The binder covered a surface of the target, a DUF4402 domain-containing protein from Flavobacteriaceae, made mostly of β-strands with a few adjoining loop residues. Aromatic and aliphatic side chains lay there alongside polar ones.

Target sequence: MRHLPKLTIILVLMIYSGRLQAQASQVYFTLESTNVSFSGQSLNIASAIVLQGSGLRWTQENDGTVNITDFQVTGTSGEWDQASFMGALTHTIAMDGDHLGTFVLEGTTNGVTAILSVDVDGAVAHYTFSINSINFQQ

Starting design, a helical minibinder of 67 residues: EEGFRVRSLEDLLERLRRARDAIPPDDQDGRAAQAMIEAGEQMTEEQFRKHPELAFSLRVIVDRHGQ

Structure prediction before any mutation:
Amino acid sequence: MRHLPKLTIILVLMIYSGRLQAQASQVYFTLESTNVSFSGQSLNIASAIVLQGSGLRWTQENDGTVNITDFQVTGTSGEWDQASFMGALTHTIAMDGDHLGTFVLEGTTNGVTAILSVDVDGAVAHYTFSINSINFQQ
Amino acid sequence: EEGFRVRSLEDLLERLRRARDAIPPDDQDGRAAQAMIEAGEQMTEEQFRKHPELAFSLRVIVDRHGQ
Repeated sequence: MRHLPKLTIILVLMIYSGRLQAQASQVYFTLESTNVSFSGQSLNIASAIVLQGSGLRWTQENDGTVNITDFQVTGTSGEWDQASFMGALTHTIAMDGDHLGTFVLEGTTNGVTAILSVDVDGAVAHYTFSINSINFQQ
Repeated sequence: EEGFRVRSLEDLLERLRRARDAIPPDDQDGRAAQAMIEAGEQMTEEQFRKHPELAFSLRVIVDRHGQ
């Protein structure tokens, strides 16, 4: 015979888990770019960069082939004014728990740029994006 | 047909060097290829496996200009 208190605890955990998952699904921004620069050299590969919950997802697309790279955001600092597209946000990021990096969104009078830095055991890759579409959740 | 398959960092770099050499001088993909070759030459196979985003970009250049 199953214990009634154990069933109640399991149900509460299921409800609680569902509420946490719903909160984590909030999209904070979607950024789009038609190219990426590596070490100052441009490559025409489309990107979408989405911050949803604590997840930062970089989707690359070329001729129907897609690559998805997911980062975990571990901290955010700075300020952004969506009305003017001005400011700077710095996100500290991790991937698979083994490395850290940053994702920086910067808006100036010259336009909006994002910089992704990925460091895996000292092998660093820097990606720069000229952002041509920005959607922030209010 | 199915795309080009990469077995190792060394294989990808060899194919990328061939693609770079075939890219016209005024094509930005050539400069990007060179920068990516230089980055790949500084990585171990283990480090490269943790950069799938880089592998995708290198493959795009190879697919456009390789073979």

None of these binders was made or assayed, and all structures and binding effects are predictions. In each round, substitutions in the binder were judged against the baseline, the best design up to that point.

## Round 1

Q to M at position 28, E to D at position 53 and S to H at position 57 together gave a large predicted loss. The original side chains had hydrogen bonded to target N44, Y127 and Q60, respectively. The variant could not be placed reliably, and no single substitution could be blamed.

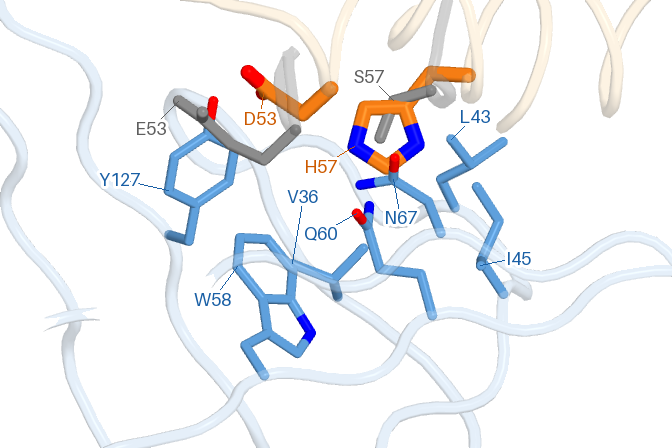
E to D at position 53 and S to H at position 57, overlaid on the earlier pose near target Q60 and Y127, with old side chains gray, new ones orange and target residues blue. These views use one predicted model apiece and draw its polar contacts as dashes; the text goes by what most predictions agree on, which may be fewer bonds.

## Round 2

With V to F at position 60, predicted affinity fell sharply. The valine, in helix 4, had rested against target I45 and N62. No dependable binding mode emerged, perhaps because the ring was too bulky for that space.

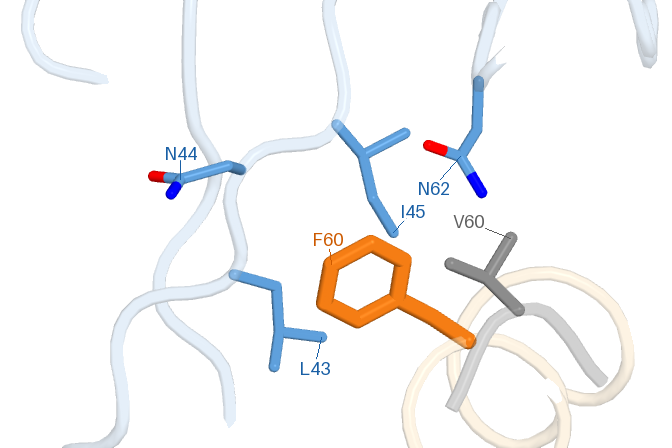
V to F at position 60, beside target I45 and N62.

## Round 3

F to L at position 56 was predicted to be very damaging. This helix 4 ring had lain against target Q60, T65 and N67. The variant's placement was uncertain, but a smaller, branched side chain may cover these polar strand residues less well than a flat ring.

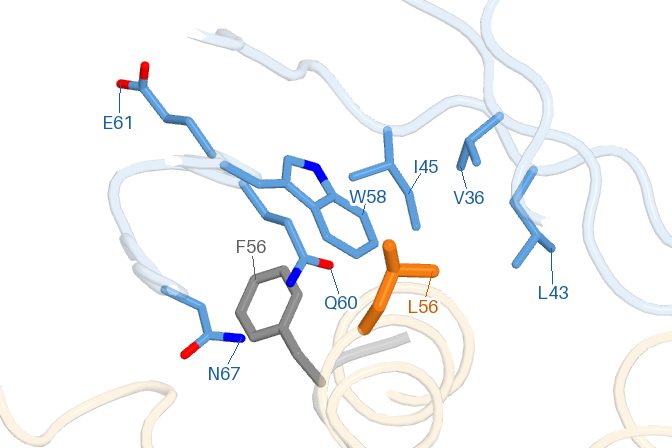
F to L at position 56, near target W58, Q60 and N67.

## Round 4

E to D at position 53 and V to A at position 62 produced a predicted gain, and both entered the baseline. The shorter acid, in the loop before helix 4, kept its hydrogen bond to target Y127. Its backbone bond moved from target Q60 to Y127, and its packing from W58 to V118. Elsewhere, binder K50 gained a salt bridge to target D121. Position 62 made no steady contact either way, so aspartate was the likelier contributor, though it was not tested alone.

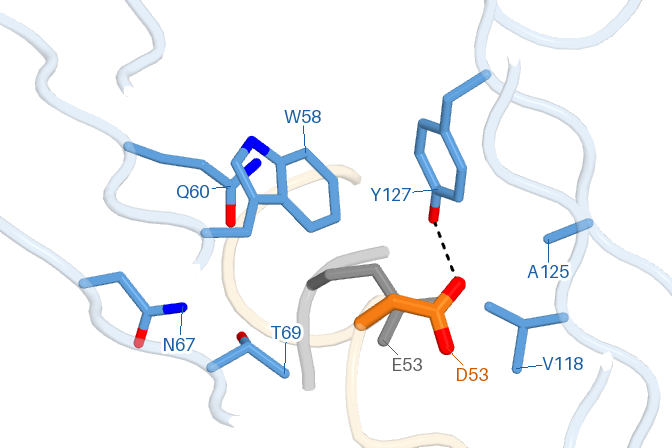
E to D at position 53, among target W58, Q60, V118 and Y127.

## Round 5

Q to M at position 28, H to L at position 51 and S to H at position 57 were predicted to be tolerated, with essentially no change, and were not kept. Binder H57 added packing against target L43, W58 and Y127 while still bonding to Q60. Binder L51 lost a hydrogen bond to the target A123 backbone, and binder M28 met target S42. Gains and losses may have cancelled.

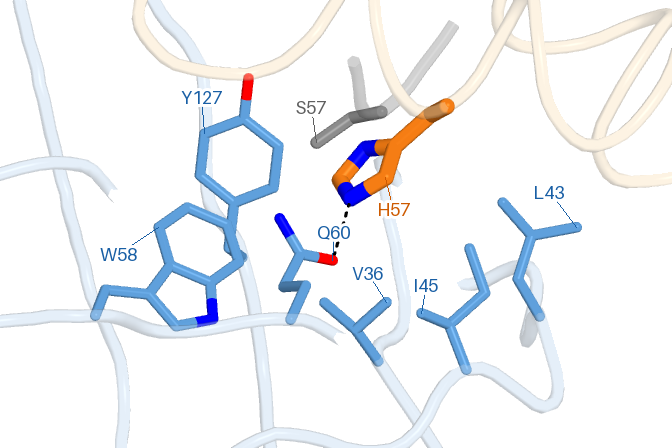
S to H at position 57, near target L43, W58, Q60 and Y127.

## Round 6

Predicted affinity decreased steeply with Q to M at position 28 and S to H at position 57. No trustworthy complex was obtained. This variant differed from the previous one only in retaining binder H51, suggesting that leucine there had made the pair tolerable.

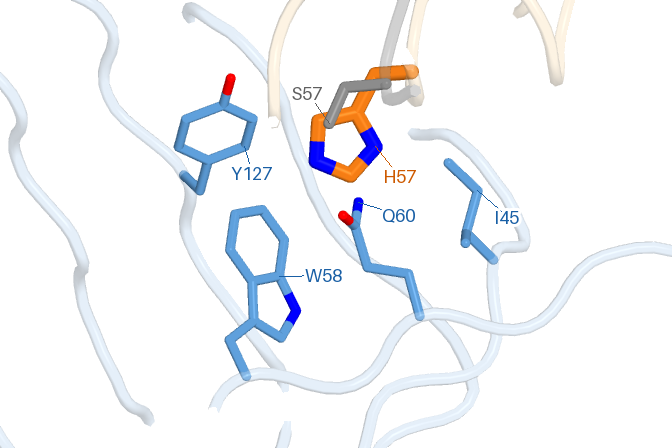
S to H at position 57, superimposed on the earlier pose beside target W58 and Q60.

## Round 7

D to F at position 53 was expected to hurt badly. The ring reached target W58, T69 and F71, but the side-chain hydrogen bond to Y127 vanished. The binder also shifted, and helix 2 exchanged some contacts with target F38 and Q41 for others. Extra hydrophobic contact apparently could not replace the fit of a small acid.

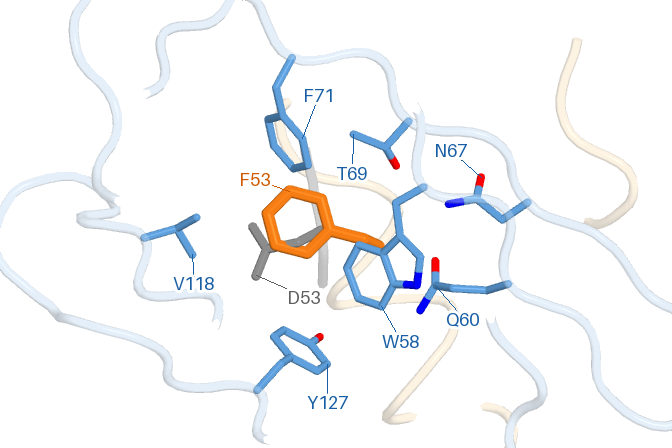
D to F at position 53, among target W58, T69, F71 and Y127.

## Round 8

On its own, Q to M at position 28 brought a large predicted loss. The glutamine, in helix 2, had only grazed target S42 and N44 in this baseline, and the variant had no reliable placement. Such marginal contacts did not explain the result.

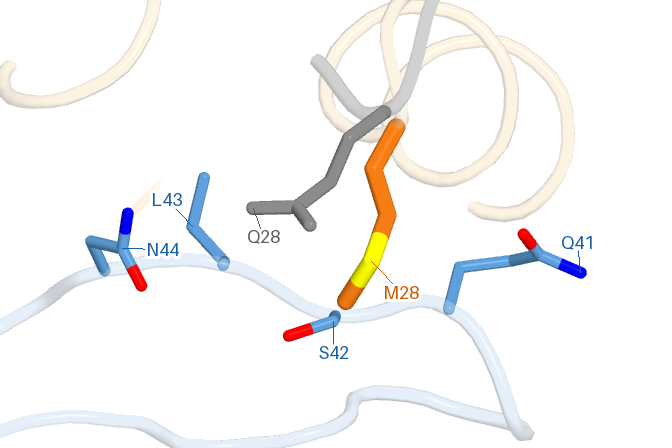
Q to M at position 28, laid over the earlier pose near target S42 and N44.

## Round 9

H to K at position 51, P to D at position 52 and D to P at position 53 were predicted to be severely damaging. This binder loop had covered target L100, V118, V120 and Y127. The new arrangement was unresolved, but moving a proline and adding charges beside hydrophobic residues plausibly spoiled its shape and chemistry.

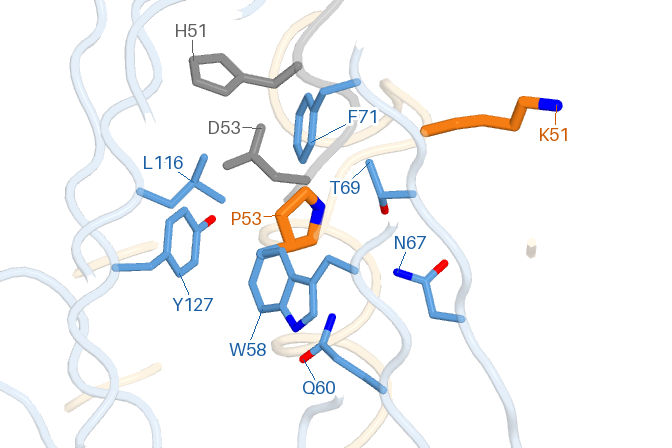
D to P at position 53 and H to K at position 51, with target W58, F71 and Y127.

## Round 10

After E to M at position 2, P to A at position 52 and L to Q at position 54, predicted affinity fell far below the baseline. Binder P52 had contacted target T69, M95 and L100, and binder L54 target F38, while position 2 had no lasting contact. The variant's pose was doubtful, and a looser loop or lost hydrophobic packing could have been responsible.

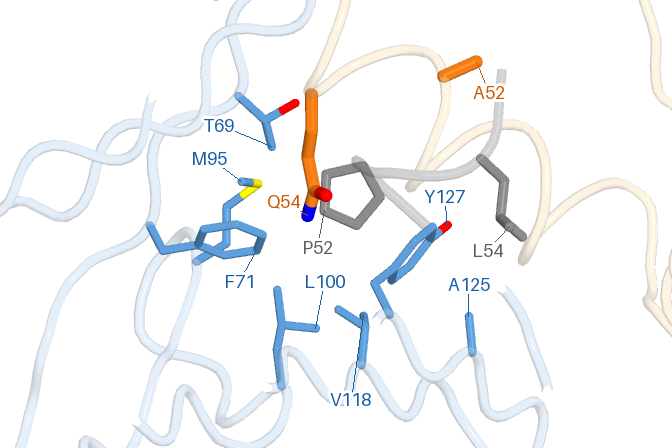
P to A at position 52 and L to Q at position 54, overlaid on the earlier pose near target T69, M95 and L100.

## Round 11

A large predicted loss followed A to M at position 35, D to E at position 53 and F to L at position 56. No convincing complex formed in the prediction. Methionine may have crowded target Q41, and glutamate reversed part of round 4, but the leucine had already been unfavorable alone.

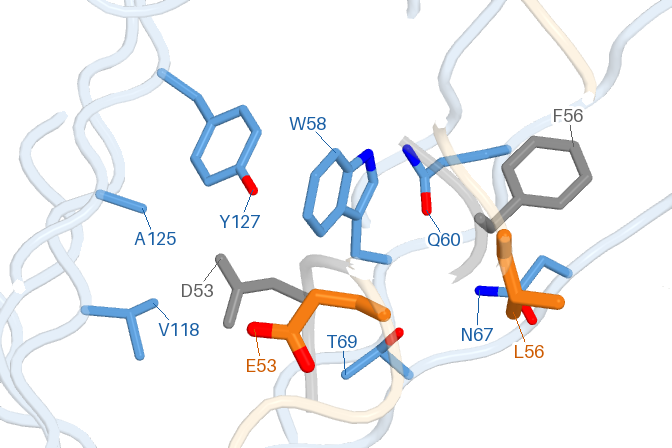
F to L at position 56 and D to E at position 53, placed on the earlier pose near target Q60, N67 and Y127.

## Round 12

P to G at position 25, H to L at position 51 and F to L at position 56 were expected to hurt greatly. Binder P25 had made no steady target contact, and the variant could not be positioned with confidence. Given round 3, removing the ring from target Q60, T65 and N67 was the leading suspect.

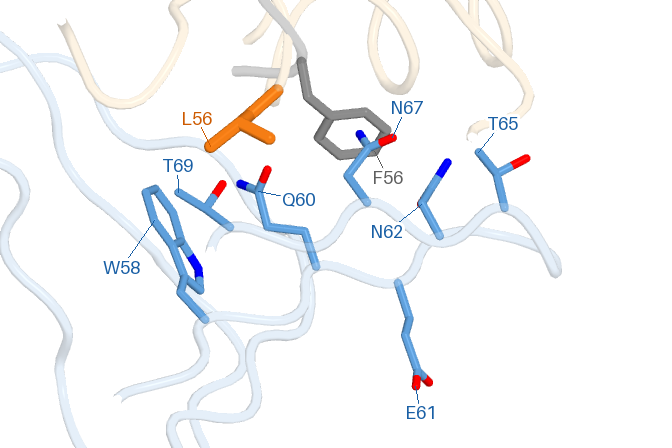
F to L at position 56, beside target Q60, T65 and N67.

## Round 13

Pairing Q to P at position 28 with F to L at position 56 made predicted affinity decrease sharply. The binding mode was again uncertain. Proline might have disturbed helix 2, but its effect could not be separated from the loss of binder F56.

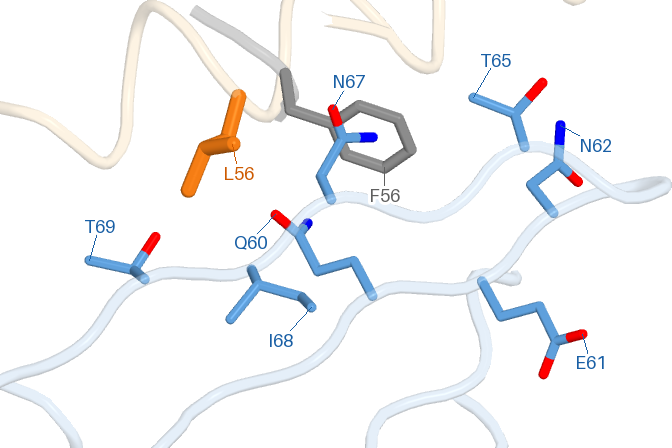
F to L at position 56, with target N62, T65 and N67.

## Round 14

Q to R at position 28 and D to N at position 53 were predicted to be highly damaging. Binder R28 lay against target S42. Binder N53 left target V118 and Y127 for W58 and Q60, and neighboring binder P52 lost target M95 and L100. The neutral amide may have repositioned the loop, although arginine could have shared the blame.

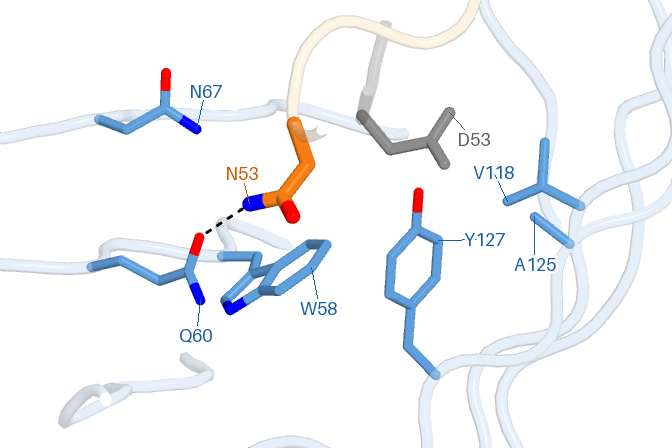
D to N at position 53, near target W58, Q60 and Y127.

## Round 15

K to R at position 50 and L to E at position 54 caused a large predicted loss. Position 50, in helix 3, switched its salt bridge from target D121 to D98. Binder E54 hardly reached target F38, against which leucine had packed. A charge beside that ring was probably costly, though neither substitution was isolated.

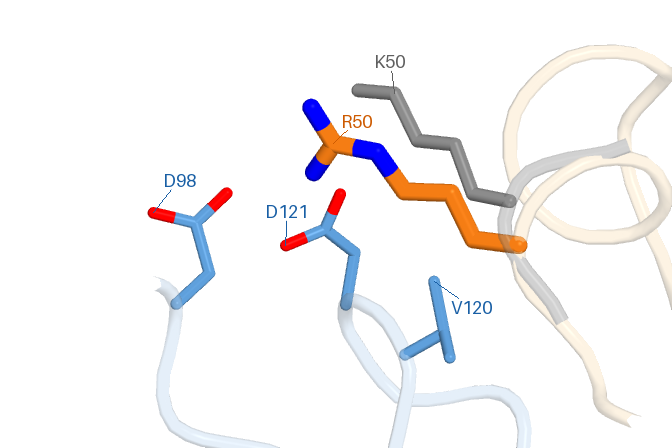
K to R at position 50, with target D98, V120 and D121.

## Round 16

With L to F at position 12, Q to M at position 28 and H to L at position 51, predicted affinity rose, and all three joined the baseline. Binder L51 gave up the bond to the target A123 backbone but offered a nonpolar partner to V118 and V120. The backbone of binder P52 gained a hydrogen bond to target Y127. Binder M28 touched target S42, while binder F12, in helix 1, had no steady target contact. Since methionine alone had been unfavorable, one or both of its companions presumably compensated.

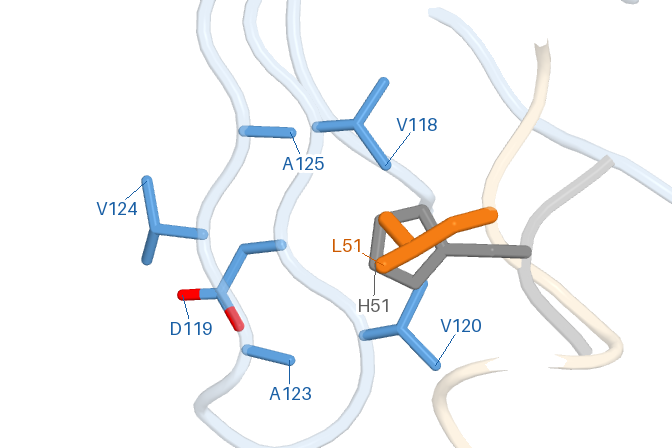
H to L at position 51, beside target V118, V120 and A123.

## Round 17

S to F at position 57 was predicted to be advantageous and was carried forward. The serine, in helix 4, had only brushed target L43 and I45. Phenylalanine packed against these and target V36, F38, W58 and Y127, apparently filling a hydrophobic hollow. Binder D53 also gained hydrogen bonds to target N67 and T69.

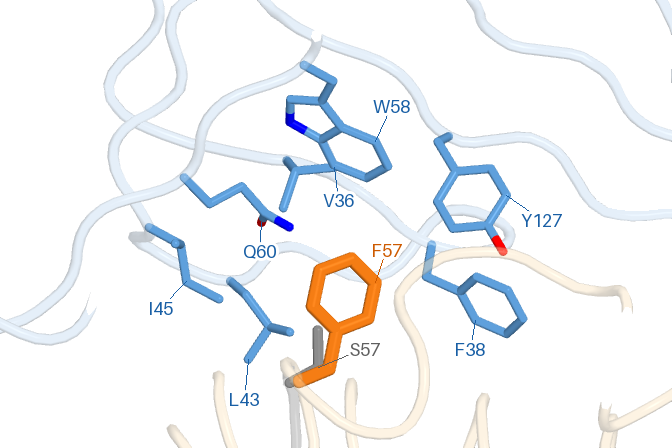
S to F at position 57, among target V36, F38, L43, I45, W58 and Y127.

## Round 18

R to Y at position 64 made predicted affinity fall steeply. The arginine, in helix 4, had hydrogen bonded to target N62 and the backbone of N44, whereas tyrosine found no lasting contact. The rigid ring probably could not reproduce the reach of a flexible hydrogen-bond donor.

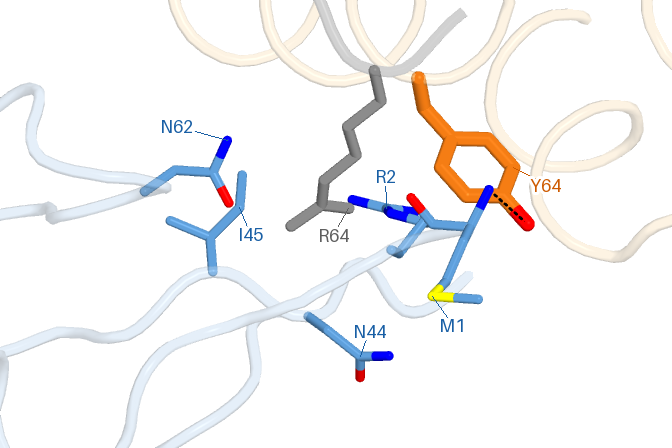
R to Y at position 64, near target N44 and N62.

## The resulting design

The best design came from round 17 and combined the substitutions of rounds 4, 16 and 17. It showed a large predicted gain over the start, with a confidently modelled interface.

Final sequence: EEGFRVRSLEDFLERLRRARDAIPPDDMDGRAAQAMIEAGEQMTEEQFRKLPDLAFFLRVIADRHGQ

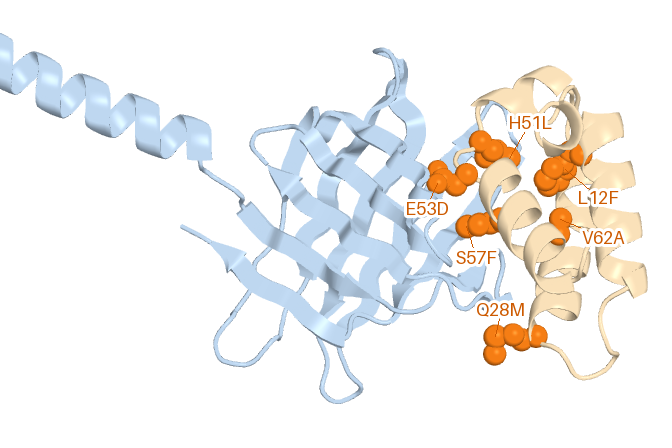
The final complex, with the target pale blue, the binder pale orange and side chains that differ from the start as orange spheres.

The predictions favored an interface centered on helix 4 and the preceding loop. Binder F57 occupied the hydrophobic patch around target L43 and W58, and binder F56 covered target Q60, T65 and N67. In the loop, the preferred set was leucine at 51 against target V118, proline at 52 against target F71 and Y127, and aspartate at 53 bonding to target Q60, N67 and T69. Binder M36, A39 and L54 supplied nonpolar cover for target F38, supported by a compact valine at 60 and a hydrogen-bonding arginine at 64.

The predictions argued against leucine at 56, phenylalanine at 53 or 60, tyrosine at 64, and methionine at 28 without leucine at 51. Asparagine at 53, polar residues at 54 and replacement of the proline at 52 also looked unfavorable, although these were seen only alongside other substitutions.